# A nanobody against a PTS transporter IIB subunit, one substitution at a time

The target is the PTS sugar transporter subunit IIB from Bacillota, or possibly one domain of it. IIB subunits pass along the phosphate that bacteria use to tag sugars as they import them.

Target sequence: MKPTILVCCASSVATSTIVAGKVREILDDQGFDVEVIQSSFAEMNSKIEMRHPCLIMVTGAVSTPEDIPALVATPFLTGIGKEAIIEKMCEIVGQAVAGK

The binder is a nanobody, a single antibody domain that makes its contacts mostly through three loops, CDR1 to CDR3. Its residues are numbered sequentially along the chain, not by an antibody scheme.

Starting nanobody: QVQLQESGGGLVQAGGSLRLSCAASGYTFSKYTYGWYRQAPGKEREFVAAIGVFGGTRYADSVKGRFTISRDNAKNTVYLQMNSLKPEDTAVYYCAARRLYDDSYYYWGQGTQVTVSS

The predicted pose of the binder on its target:
């Protein structure tokens, strides 16, 4: 079963789509076969329960479950600090894939 | 500065196997994505396989199921196991490296010849 990454943005659908696109691009480039899904803050808990993501990428202030890694995805929009978030994202996903 | 040196090429009959090695020298081997590319006479260089910083792999459709890329960070070496070889796999095989954040491969080896006879 391939890992799922949940992208959750408080702002417009366009912002969520940009972040999800960058996440897919980077993970595909690094050879990870994953599913990337998008959510509003309102739908987030329902999607977590249904899809069991290995990683949640958020833009904005939102509470996420303690047992699922969460990263602030704002650097994908601003460009500031994106190297660190890319490295952490790939590490978390790599561990999830290897643990299966 | 990363330097790459390929080995393991040669002549093999169709259906046979070869294992290519790419020895990397320089600092931070573990921080690089590695790829194998190949170039047949009169053709453009084409992607074969890649292995990411954290072990994810990608393959060209033409080699999926036959070729396996791997890396050994302790030995600073990348491998390409090539099984069920076909005459169309005949090419010079190049090892390449880039950092996680780079869009293009920046470092290239000199290549190793693989010839598959029918």
């Amino acid at each position: 079963m391939k890992p799922t990454i949940l992208v959750c943005c408080a702002s417009s659908v366009a912002t969520s789509t940009i972040v999800a696109g960058k996440v897919r691009e980077i993970l595909d480039d690094q050879g990870f076969d994953v599913e990337v899904i998008q959510s509003s803050f309102a739908e987030m808990n329902s999607k977590i329960e249904m899809r069991h993501p290995c990683l949640i990428m958020v833009t904005g202030a939102v509470s996420t479950p303690e047992d699922i890694p969460a990263l602030v995805a704002t650097p994908f929009l601003t460009g500031i600090g994106k190297e660190a978030i890319i490295e952490k994202m790939c590490e978390i996903v790599g561990q999830a894939v290897a643990g299966k | 500065q990363v330097q790459l040196q390929e080995s393991g090429g040669g002549l093999v009959q169709a259906g046979g196997s070869l294992r290519l090695s790419c020895a990397a020298s320089g600092y931070t081997f573990s921080k690089y994505t590695y790829g194998w590319y190949r170039q047949a006479p009169g053709k453009e260089r084409e992607f074969v396989a890649a292995i990411g910083v954290f072990g994810g792999t990608r393959y060209a459709d033409s080699v999926k199921g036959r070729f396996t890329i791997s890396r050994d960070n302790a030995k600073n070496t990348v491998y390409l196991q090539m099984n069920s070889l076909k005459p169309e796999d005949t090419a010079v095989y190049y090892c390449a490296a880039r950092r996680l954040y780079d869009d293009s491969y920046y470092y290239w080896g000199q290549g190793t010849q693989v010839t598959v006879s029918s």

The site on the target is mostly helical: D28, D29, Q30, E83, I86, E87, C90, E91 and G94 sit in helices, with G31 and F32 in a loop. It is rich in acid, with a small nonpolar patch around I86 and C90.

The structures and the binding outcomes here are all computed; nothing has been measured at the bench.

In the starting model, the binder's K31 (CDR1) forms a salt bridge with the target's E87, and T33 (CDR1) hydrogen-bonds to Q30. In CDR2, V53 makes a backbone hydrogen bond to Q30, F54 lies against C90 and E91, T57 pairs backbone to backbone with G31, and R58 reaches D29 and G31. In CDR3, R98 forms a salt bridge with D29, L100 covers Q30, I86 and E87, and Y101 rests on E83.

Each round below is compared with the incumbent, meaning the best design so far.

## Round 1: F54K

Looking at F54K, the predicted binding verdict is unfavorable, and the starting design stays the incumbent. F54 is the CDR2 aromatic that lies against the target's C90 and E91. With lysine there, the model no longer gives a trustworthy placement, so no new contacts can be read. The acidic E91 might seem to invite a positive charge, but my inference is that lysine's charge doesn't replace the ring's nonpolar packing.

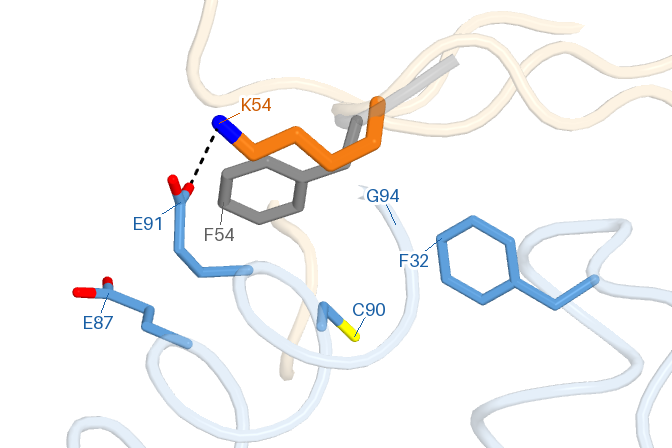
Close-up of F54K with the target's F32, E87, C90, E91 and G94; the old side chain is gray, the new one orange and the target's residues blue. Here and below, any dashes link polar atoms that lie close in one sampled model; the text goes by what most predictions agree on, which may be fewer bonds.

## Round 2: T33E, G52H and F54Y

Following T33E, G52H and F54Y together, predicted binding to the target is reduced by a wide margin, and the incumbent stands. In the incumbent, T33 hydrogen-bonds to the target's Q30, G52 (CDR2) only grazes Q30, and F54 packs against C90 and E91. The new complex isn't modelled reliably enough to show what replaces those contacts. One plausible factor is that E33 brings negative charge to an already acidic site, but the three changes can't be separated.

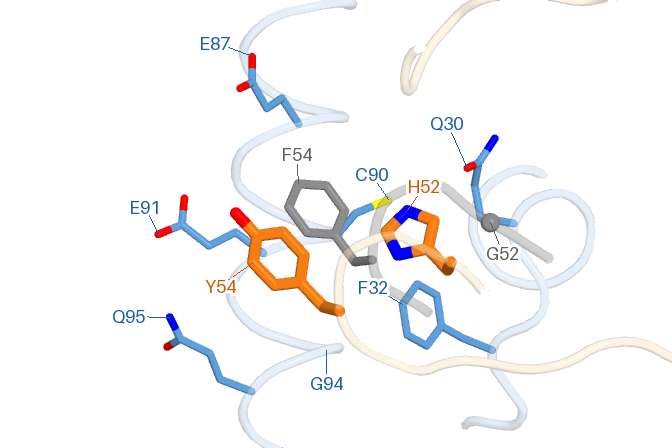
Close-up of F54Y and G52H with the target's Q30, F32, E87, C90, E91, G94 and Q95.

## Round 3: T33S, F54L and Y101N

Per the predictions, T33S, F54L and Y101N together appear to compromise binding badly, so nothing is carried forward. The incumbent's T33 hydrogen-bonds to the target's Q30, F54 packs on C90 and E91, and Y101 in CDR3 rests on E83. Once again the variant has no dependable pose. Leucine is nonpolar but lacks an aromatic ring, which may matter at position 54, though this round can't isolate it from the other two.

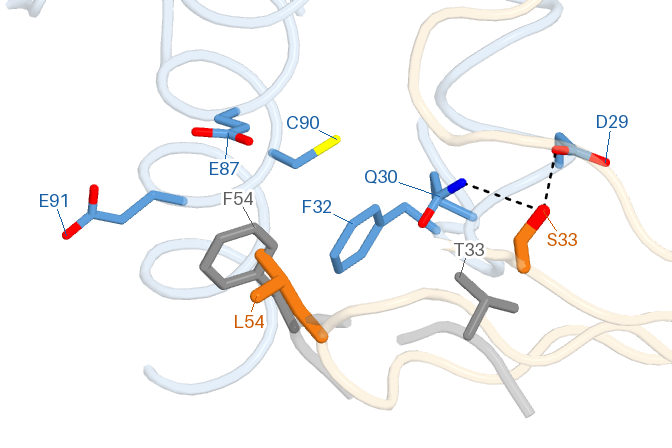
Close-up of F54L and T33S with the target's D29, Q30, F32, E87, C90 and E91.

## Round 4: V53P

Predicted affinity for the target following V53P, with the incumbent as reference, increases, and V53P becomes part of the new incumbent. V53 sits in CDR2 and makes a backbone hydrogen bond to the target's Q30. P53 loses that bond and only brushes Q30, so the direct contacts don't explain the gain. Proline is the most rigid residue, and a stiffer loop is a possible reason, but that is an inference.

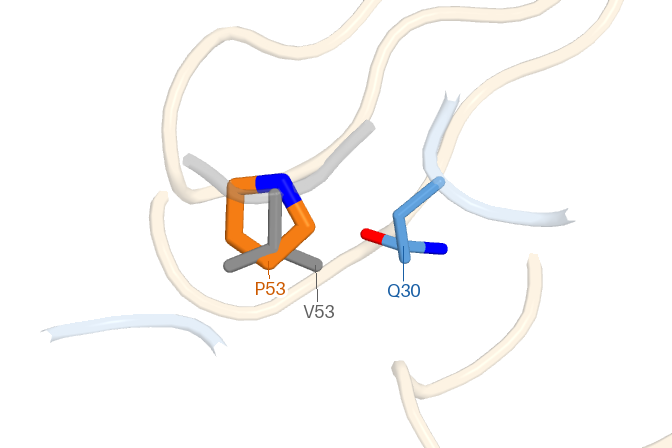
Close-up of V53P with the target's Q30.

## Round 5: Y101G

The Y101G variant is predicted to be no different from the incumbent in binding, so it isn't carried forward. Y101, in CDR3, rests on the target's E83. Glycine has no side chain to do that and merely skims I86. Losing a whole aromatic ring at no predicted cost suggests that Y101's packing on E83 contributes little.

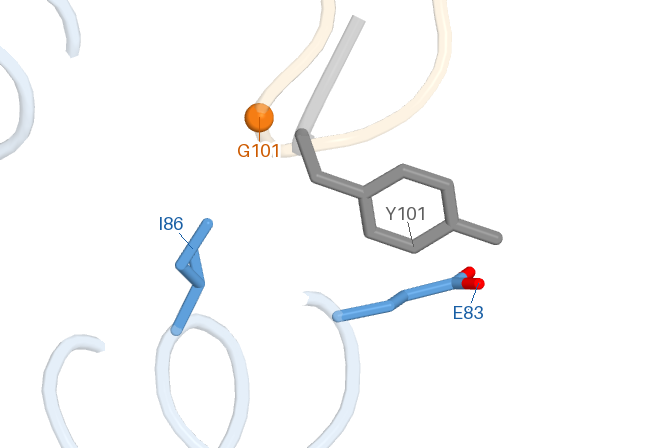
Close-up of Y101G with the target's E83 and I86.

## Round 6: F54M, G56V and Y101N

Looking at F54M, G56V and Y101N together, the predicted binding verdict is strongly unfavorable, and the incumbent holds. F54 now packs on the target's E87 as well as C90 and E91, G56 (CDR2) lightly touches Q30, G31 and F32, and Y101 sits on E83. The variant's placement is too uncertain to compare contact by contact. Methionine is nonpolar but not aromatic, which may hurt at 54, while valine adds bulk where glycine had none; the blame can't be divided.

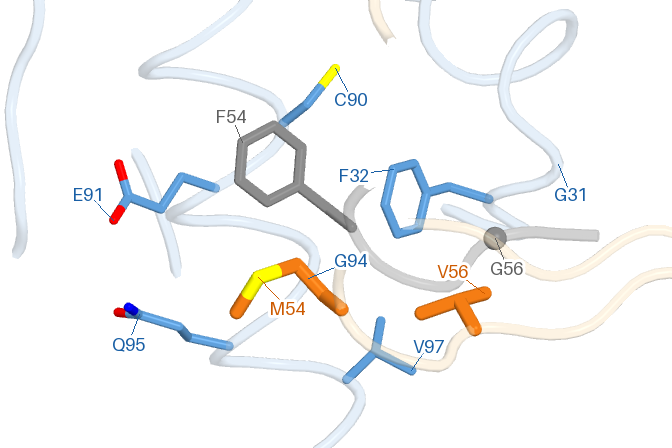
Close-up of F54M and G56V with the target's G31, F32, C90, E91, G94, Q95 and V97.

## Round 7: T57S, R98K and Y101G

Following T57S, R98K and Y101G together, predicted binding to the target is enhanced, and all three enter the incumbent. T57 (CDR2) was only grazing the target's Q30 and G31; S57 forms a backbone-to-backbone hydrogen bond with Q30. In CDR3, K98 keeps the salt bridge that R98 made with D29, as expected when one positive charge replaces another. G101 gives up the packing on E83 and just touches I86. Since Y101G alone was neutral on this same background, the gain more likely involves T57S, R98K or both, but neither was tested alone.

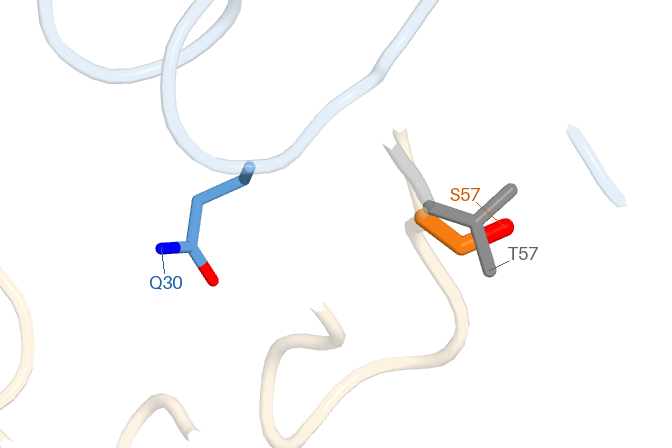
Close-up of T57S with the target's Q30.

## Round 8: F54R

Per the predictions, F54R appears to compromise binding severely, and the incumbent is unchanged. F54 packs across the target's E87, C90 and E91. Arginine leaves the model without a convincing pose, even though two of those three neighbors are acidic. As with lysine, the likely reading is that a positive charge can't stand in for the nonpolar ring here.

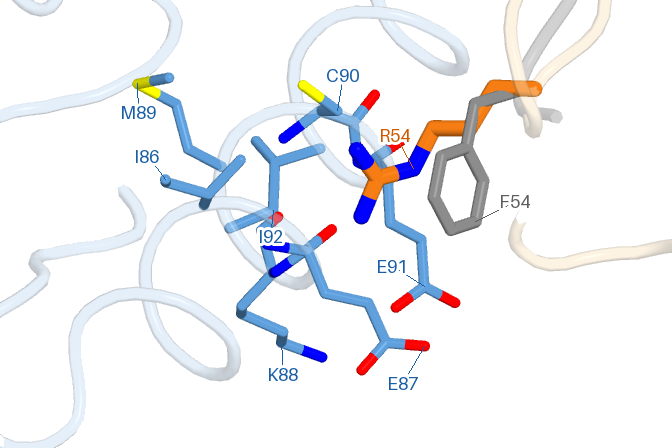
Close-up of F54R, with the variant laid onto the earlier design's pose, and the target's I86, E87, K88, M89, C90, E91 and I92.

## Round 9: Y34H, D103S and Y106S

Predicted affinity for the target following Y34H, D103S and Y106S together, with the incumbent as reference, increases, and all three are carried forward. Y34 is in CDR1, D103 and Y106 in CDR3, and none has a steady contact with the target before or after. The one recorded change at the interface is a loss: K31's salt bridge with the target's E87 disappears. The contacts therefore don't explain the improvement, and the three substitutions can't be ranked against each other.

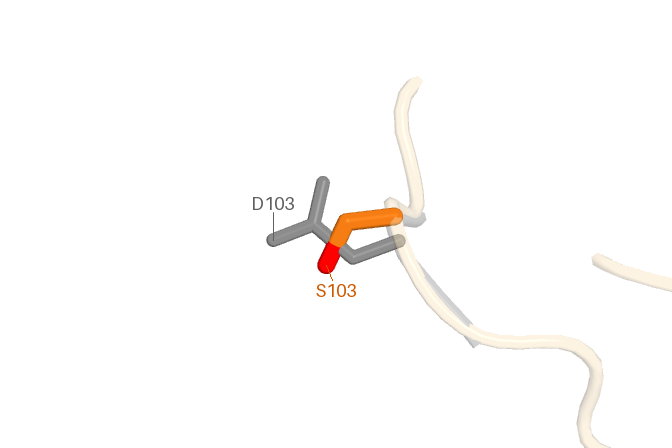
Close-up of D103S, where no target residue is close enough to be drawn.

## Round 10: G56S

The G56S variant is predicted to be a weaker binder than the incumbent, so glycine stays. G56 in CDR2 only skims the target's Q30, G31 and F32. S56 looks busier: its side chain hydrogen-bonds to the backbone of Q30 and G31, and it packs on F32. But S57 next door loses its backbone pairing with Q30. The new contacts perhaps come at the expense of that pairing, which would make this a poor trade.

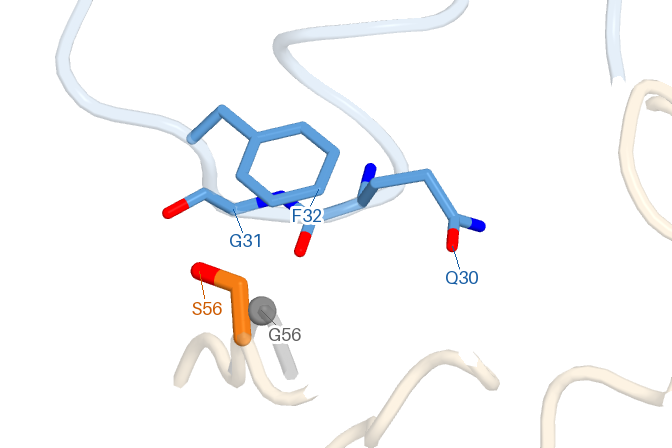
Close-up of G56S with the target's Q30, G31 and F32.

## Round 11: T33I, S57D and R99Y

Looking at T33I, S57D and R99Y together, the predicted binding verdict is heavily unfavorable, and the incumbent remains. T33's hydrogen bond to the target's Q30 gives way to I33 packing on D29. D57 lacks the backbone pairing that S57 had with Q30. In CDR3, R99 hardly met E83, while Y99 packs on it and hydrogen-bonds to E87. Isoleucine's side chain is nonpolar and can't hydrogen-bond, so it can't replace threonine's bond; how much that accounts for is unknown with three changes at once.

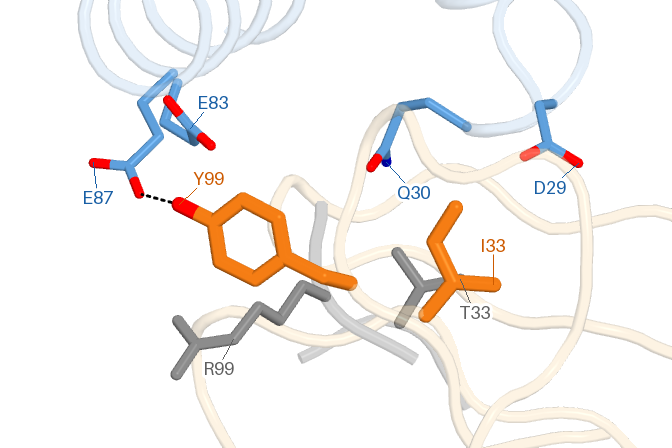
Close-up of R99Y and T33I with the target's D29, Q30, E83 and E87.

## Round 12: T33S, F54Y and R58A

Following T33S, F54Y and R58A together, predicted binding to the target is greatly reduced, and none is kept. S33 preserves the hydrogen bond to the target's Q30. Y54 still packs on C90 and E91 but loses E87. R58 (CDR2) had a salt bridge with D29, a side-chain hydrogen bond to D29's backbone, and packing on D29 and G31; A58 barely meets G31. S57's pairing with Q30 goes too. Alanine is small and uncharged, so losing the D29 salt bridge is a likely contributor, though not a proven one.

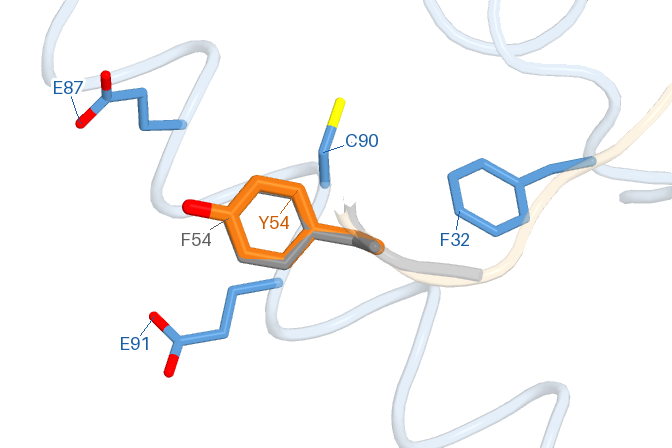
Close-up of F54Y with the target's F32, E87, C90 and E91.

## Round 13: F54N

Per the predictions, F54N appears to compromise binding by a large margin, and phenylalanine stays in the incumbent. F54's packing on the target's E87, C90 and E91 has no readable replacement, because the variant's pose can't be trusted. Asparagine is small, polar and not aromatic, so it is probably a poor substitute for a ring next to C90.

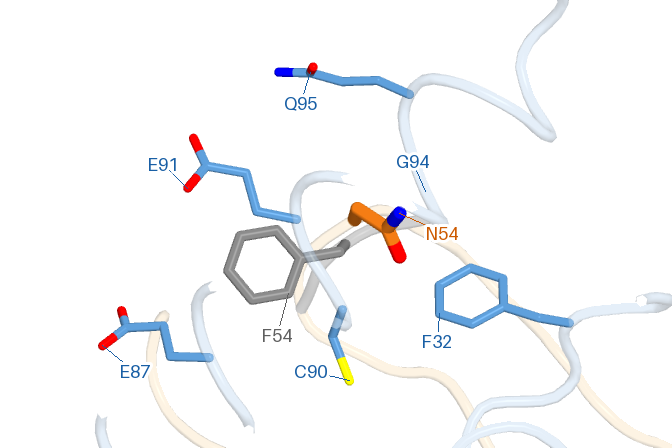
Close-up of F54N, with the variant laid onto the earlier design's pose, and the target's F32, E87, C90, E91, G94 and Q95.

## Round 14: D102R

Predicted affinity for the target following D102R, with the incumbent as reference, is maintained, and the change isn't adopted. D102, in CDR3, makes only marginal contact with the target's D29, and R102 does no more. Reversing the charge might be expected to matter beside an acid, but with so little contact either way, a flat result is reasonable.

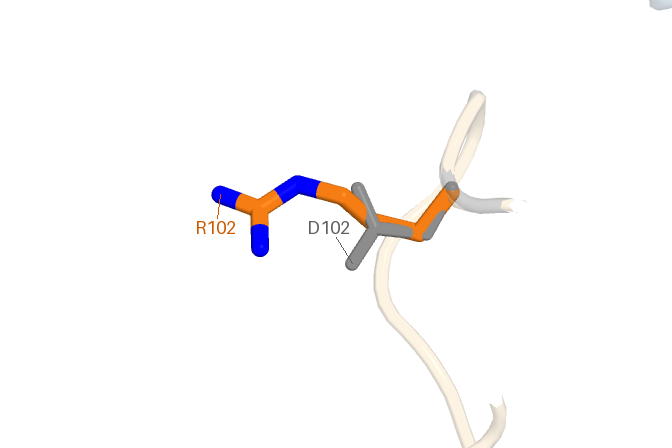
Close-up of D102R, where no target residue is close enough to be drawn.

## Round 15: G101L

The G101L variant is predicted to be a weaker binder than the incumbent, so G101 remains. This CDR3 glycine hardly touches the target's I86, whereas L101 packs on both E83 and I86. Meanwhile S57, over in CDR2, loses its backbone pairing with Q30. The added nonpolar packing apparently doesn't pay for what is lost elsewhere.

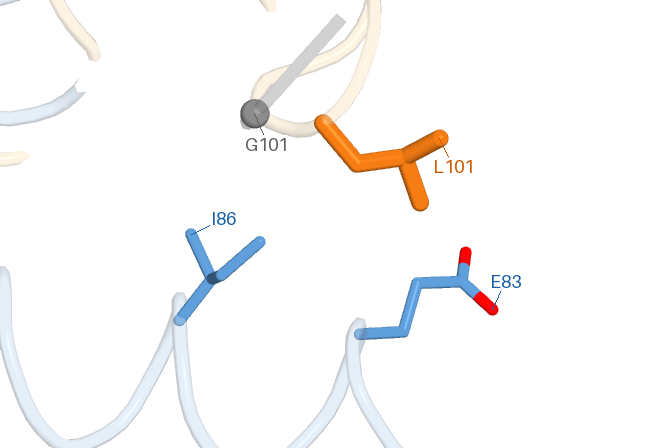
Close-up of G101L with the target's E83 and I86.

## Round 16: P53I

Looking at P53I, the predicted binding verdict is strongly unfavorable, and proline stays. P53 just brushes the target's Q30. I53 makes a backbone hydrogen bond to it, and K31's salt bridge with E87 returns. Against that, F54 no longer packs on E87, S57 loses its pairing with Q30, and R58 loses its packing on G31. Isoleucine lacks proline's rigidity, so a less well-held CDR2 is a possible cause.

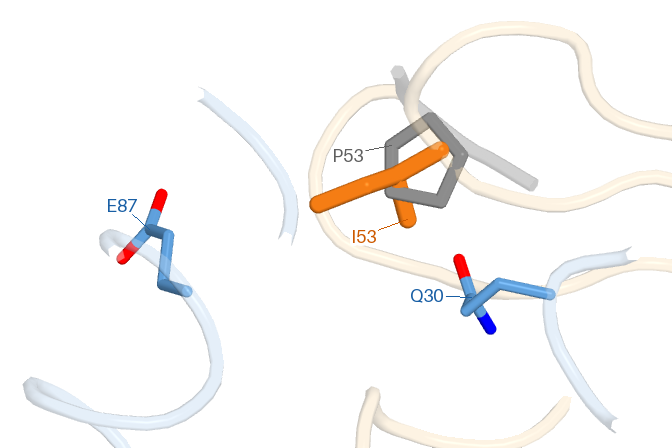
Close-up of P53I with the target's Q30 and E87.

## Round 17: P53A, S57T and D102R

Following P53A, S57T and D102R together, predicted binding to the target is reduced, and the incumbent is untouched. A53 makes a backbone hydrogen bond to the target's Q30 that P53 doesn't, and R102 gains a salt bridge with E83. T57, however, only grazes Q30 and G31 where S57 had paired with Q30. D102R alone was neutral, so suspicion falls on P53A, S57T or both, without separating them.

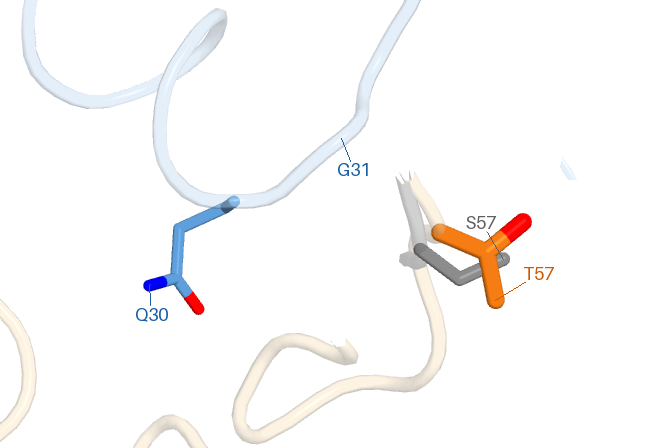
Close-up of S57T with the target's Q30 and G31.

## Round 18: K31R

Per the predictions, K31R appears to be neutral, and lysine stays. K31 in CDR1 has only glancing contact with the target's E87, while R31 forms a full salt bridge with it. That extra bond brings no predicted gain, perhaps because a charge pair at this spot adds little overall.

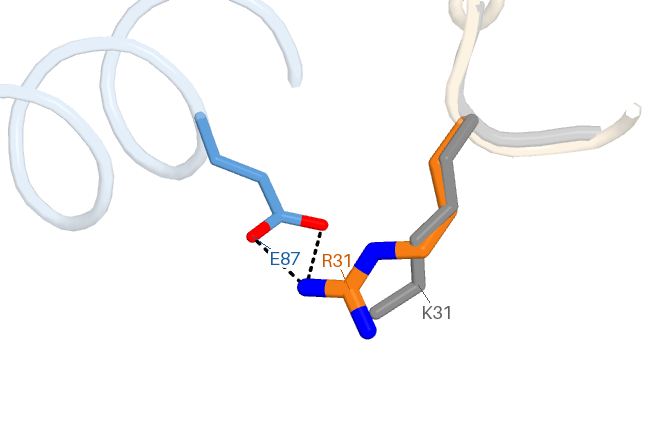
Close-up of K31R with the target's E87.

## Round 19: P53R, F54M and R58T

Predicted affinity for the target following P53R, F54M and R58T together, with the incumbent as reference, decreases sharply, and none is adopted. In the incumbent, P53 lightly touches the target's Q30, F54 packs on E87, C90 and E91, and R58 holds D29 by salt bridge and hydrogen bond while packing on G31. The variant yields no pose worth interpreting. Threonine carries no charge to pair with D29, a plausible part of a loss that can't be apportioned.

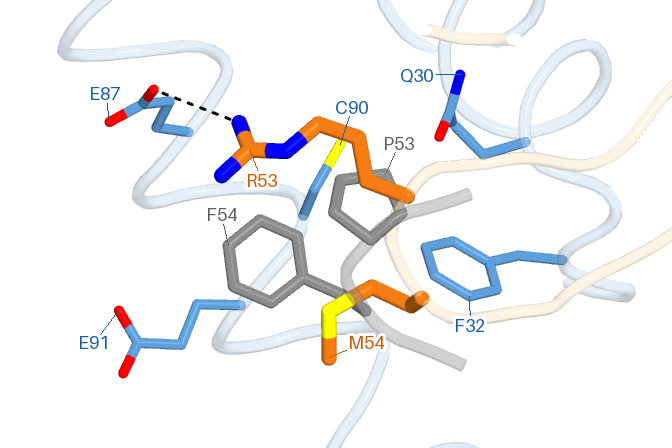
Close-up of F54M and P53R with the target's Q30, F32, E87, C90 and E91.

## The final design

The best design overall is the incumbent that came out of round 9. It carries V53P, T57S, R98K, Y101G, Y34H, D103S and Y106S, and is predicted to bind far better than the starting nanobody.

Final nanobody: QVQLQESGGGLVQAGGSLRLSCAASGYTFSKYTHGWYRQAPGKEREFVAAIGPFGGSRYADSVKGRFTISRDNAKNTVYLQMNSLKPEDTAVYYCAAKRLGDSSYSYWGQGTQVTVSS

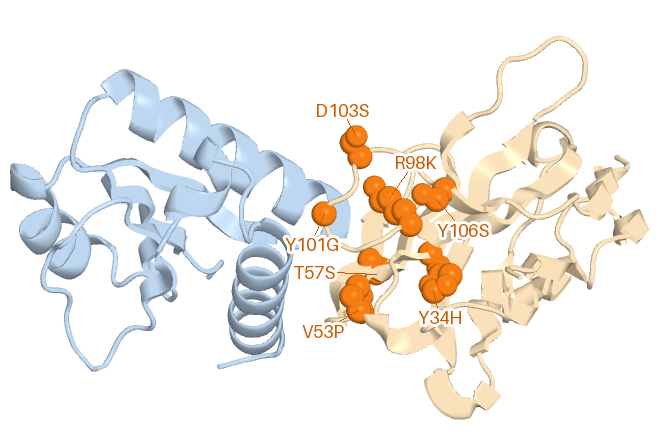
The whole final complex, with the target pale blue, the binder pale orange, and the side chains that differ from the start as orange spheres.

## What this target wants from a binder

The predictions favor a nonpolar, aromatic anchor at position 54, set against the target's E87, C90 and E91. Phenylalanine is the only residue that held up. Lysine, arginine and asparagine each fared worse alone; tyrosine, leucine and methionine appeared only in losing combinations, so the case against them is weaker.

Around that anchor, they favor positive charge facing D29. R58 and K98 both pair with it in the final model. Removing R58's charge coincided with large predicted losses, though always alongside other changes. At 98, either arginine or lysine makes the salt bridge.

Q30 calls for small, polar partners. T33 hydrogen-bonds to it, and serine can do the same. S57 pairs with it through the backbone, and that pairing is missing from several of the weaker variants. At 53, proline outperformed valine and isoleucine in direct comparisons, despite making fewer contacts. L100 covers Q30, I86, E87 and C90, but it was never varied, so its importance is only inferred.

The predictions advise against swapping the ring at 54 for a charge, and against adding a side chain at 56 or a leucine at 101. They also caution against counting contacts: G56S, G101L and P53I all gained some and still ranked lower, while K31R gained a salt bridge for no benefit. Finally, Y34H, D103S and Y106S helped as a group without touching the target, so residues outside the interface deserve attention too, even when the reason isn't visible.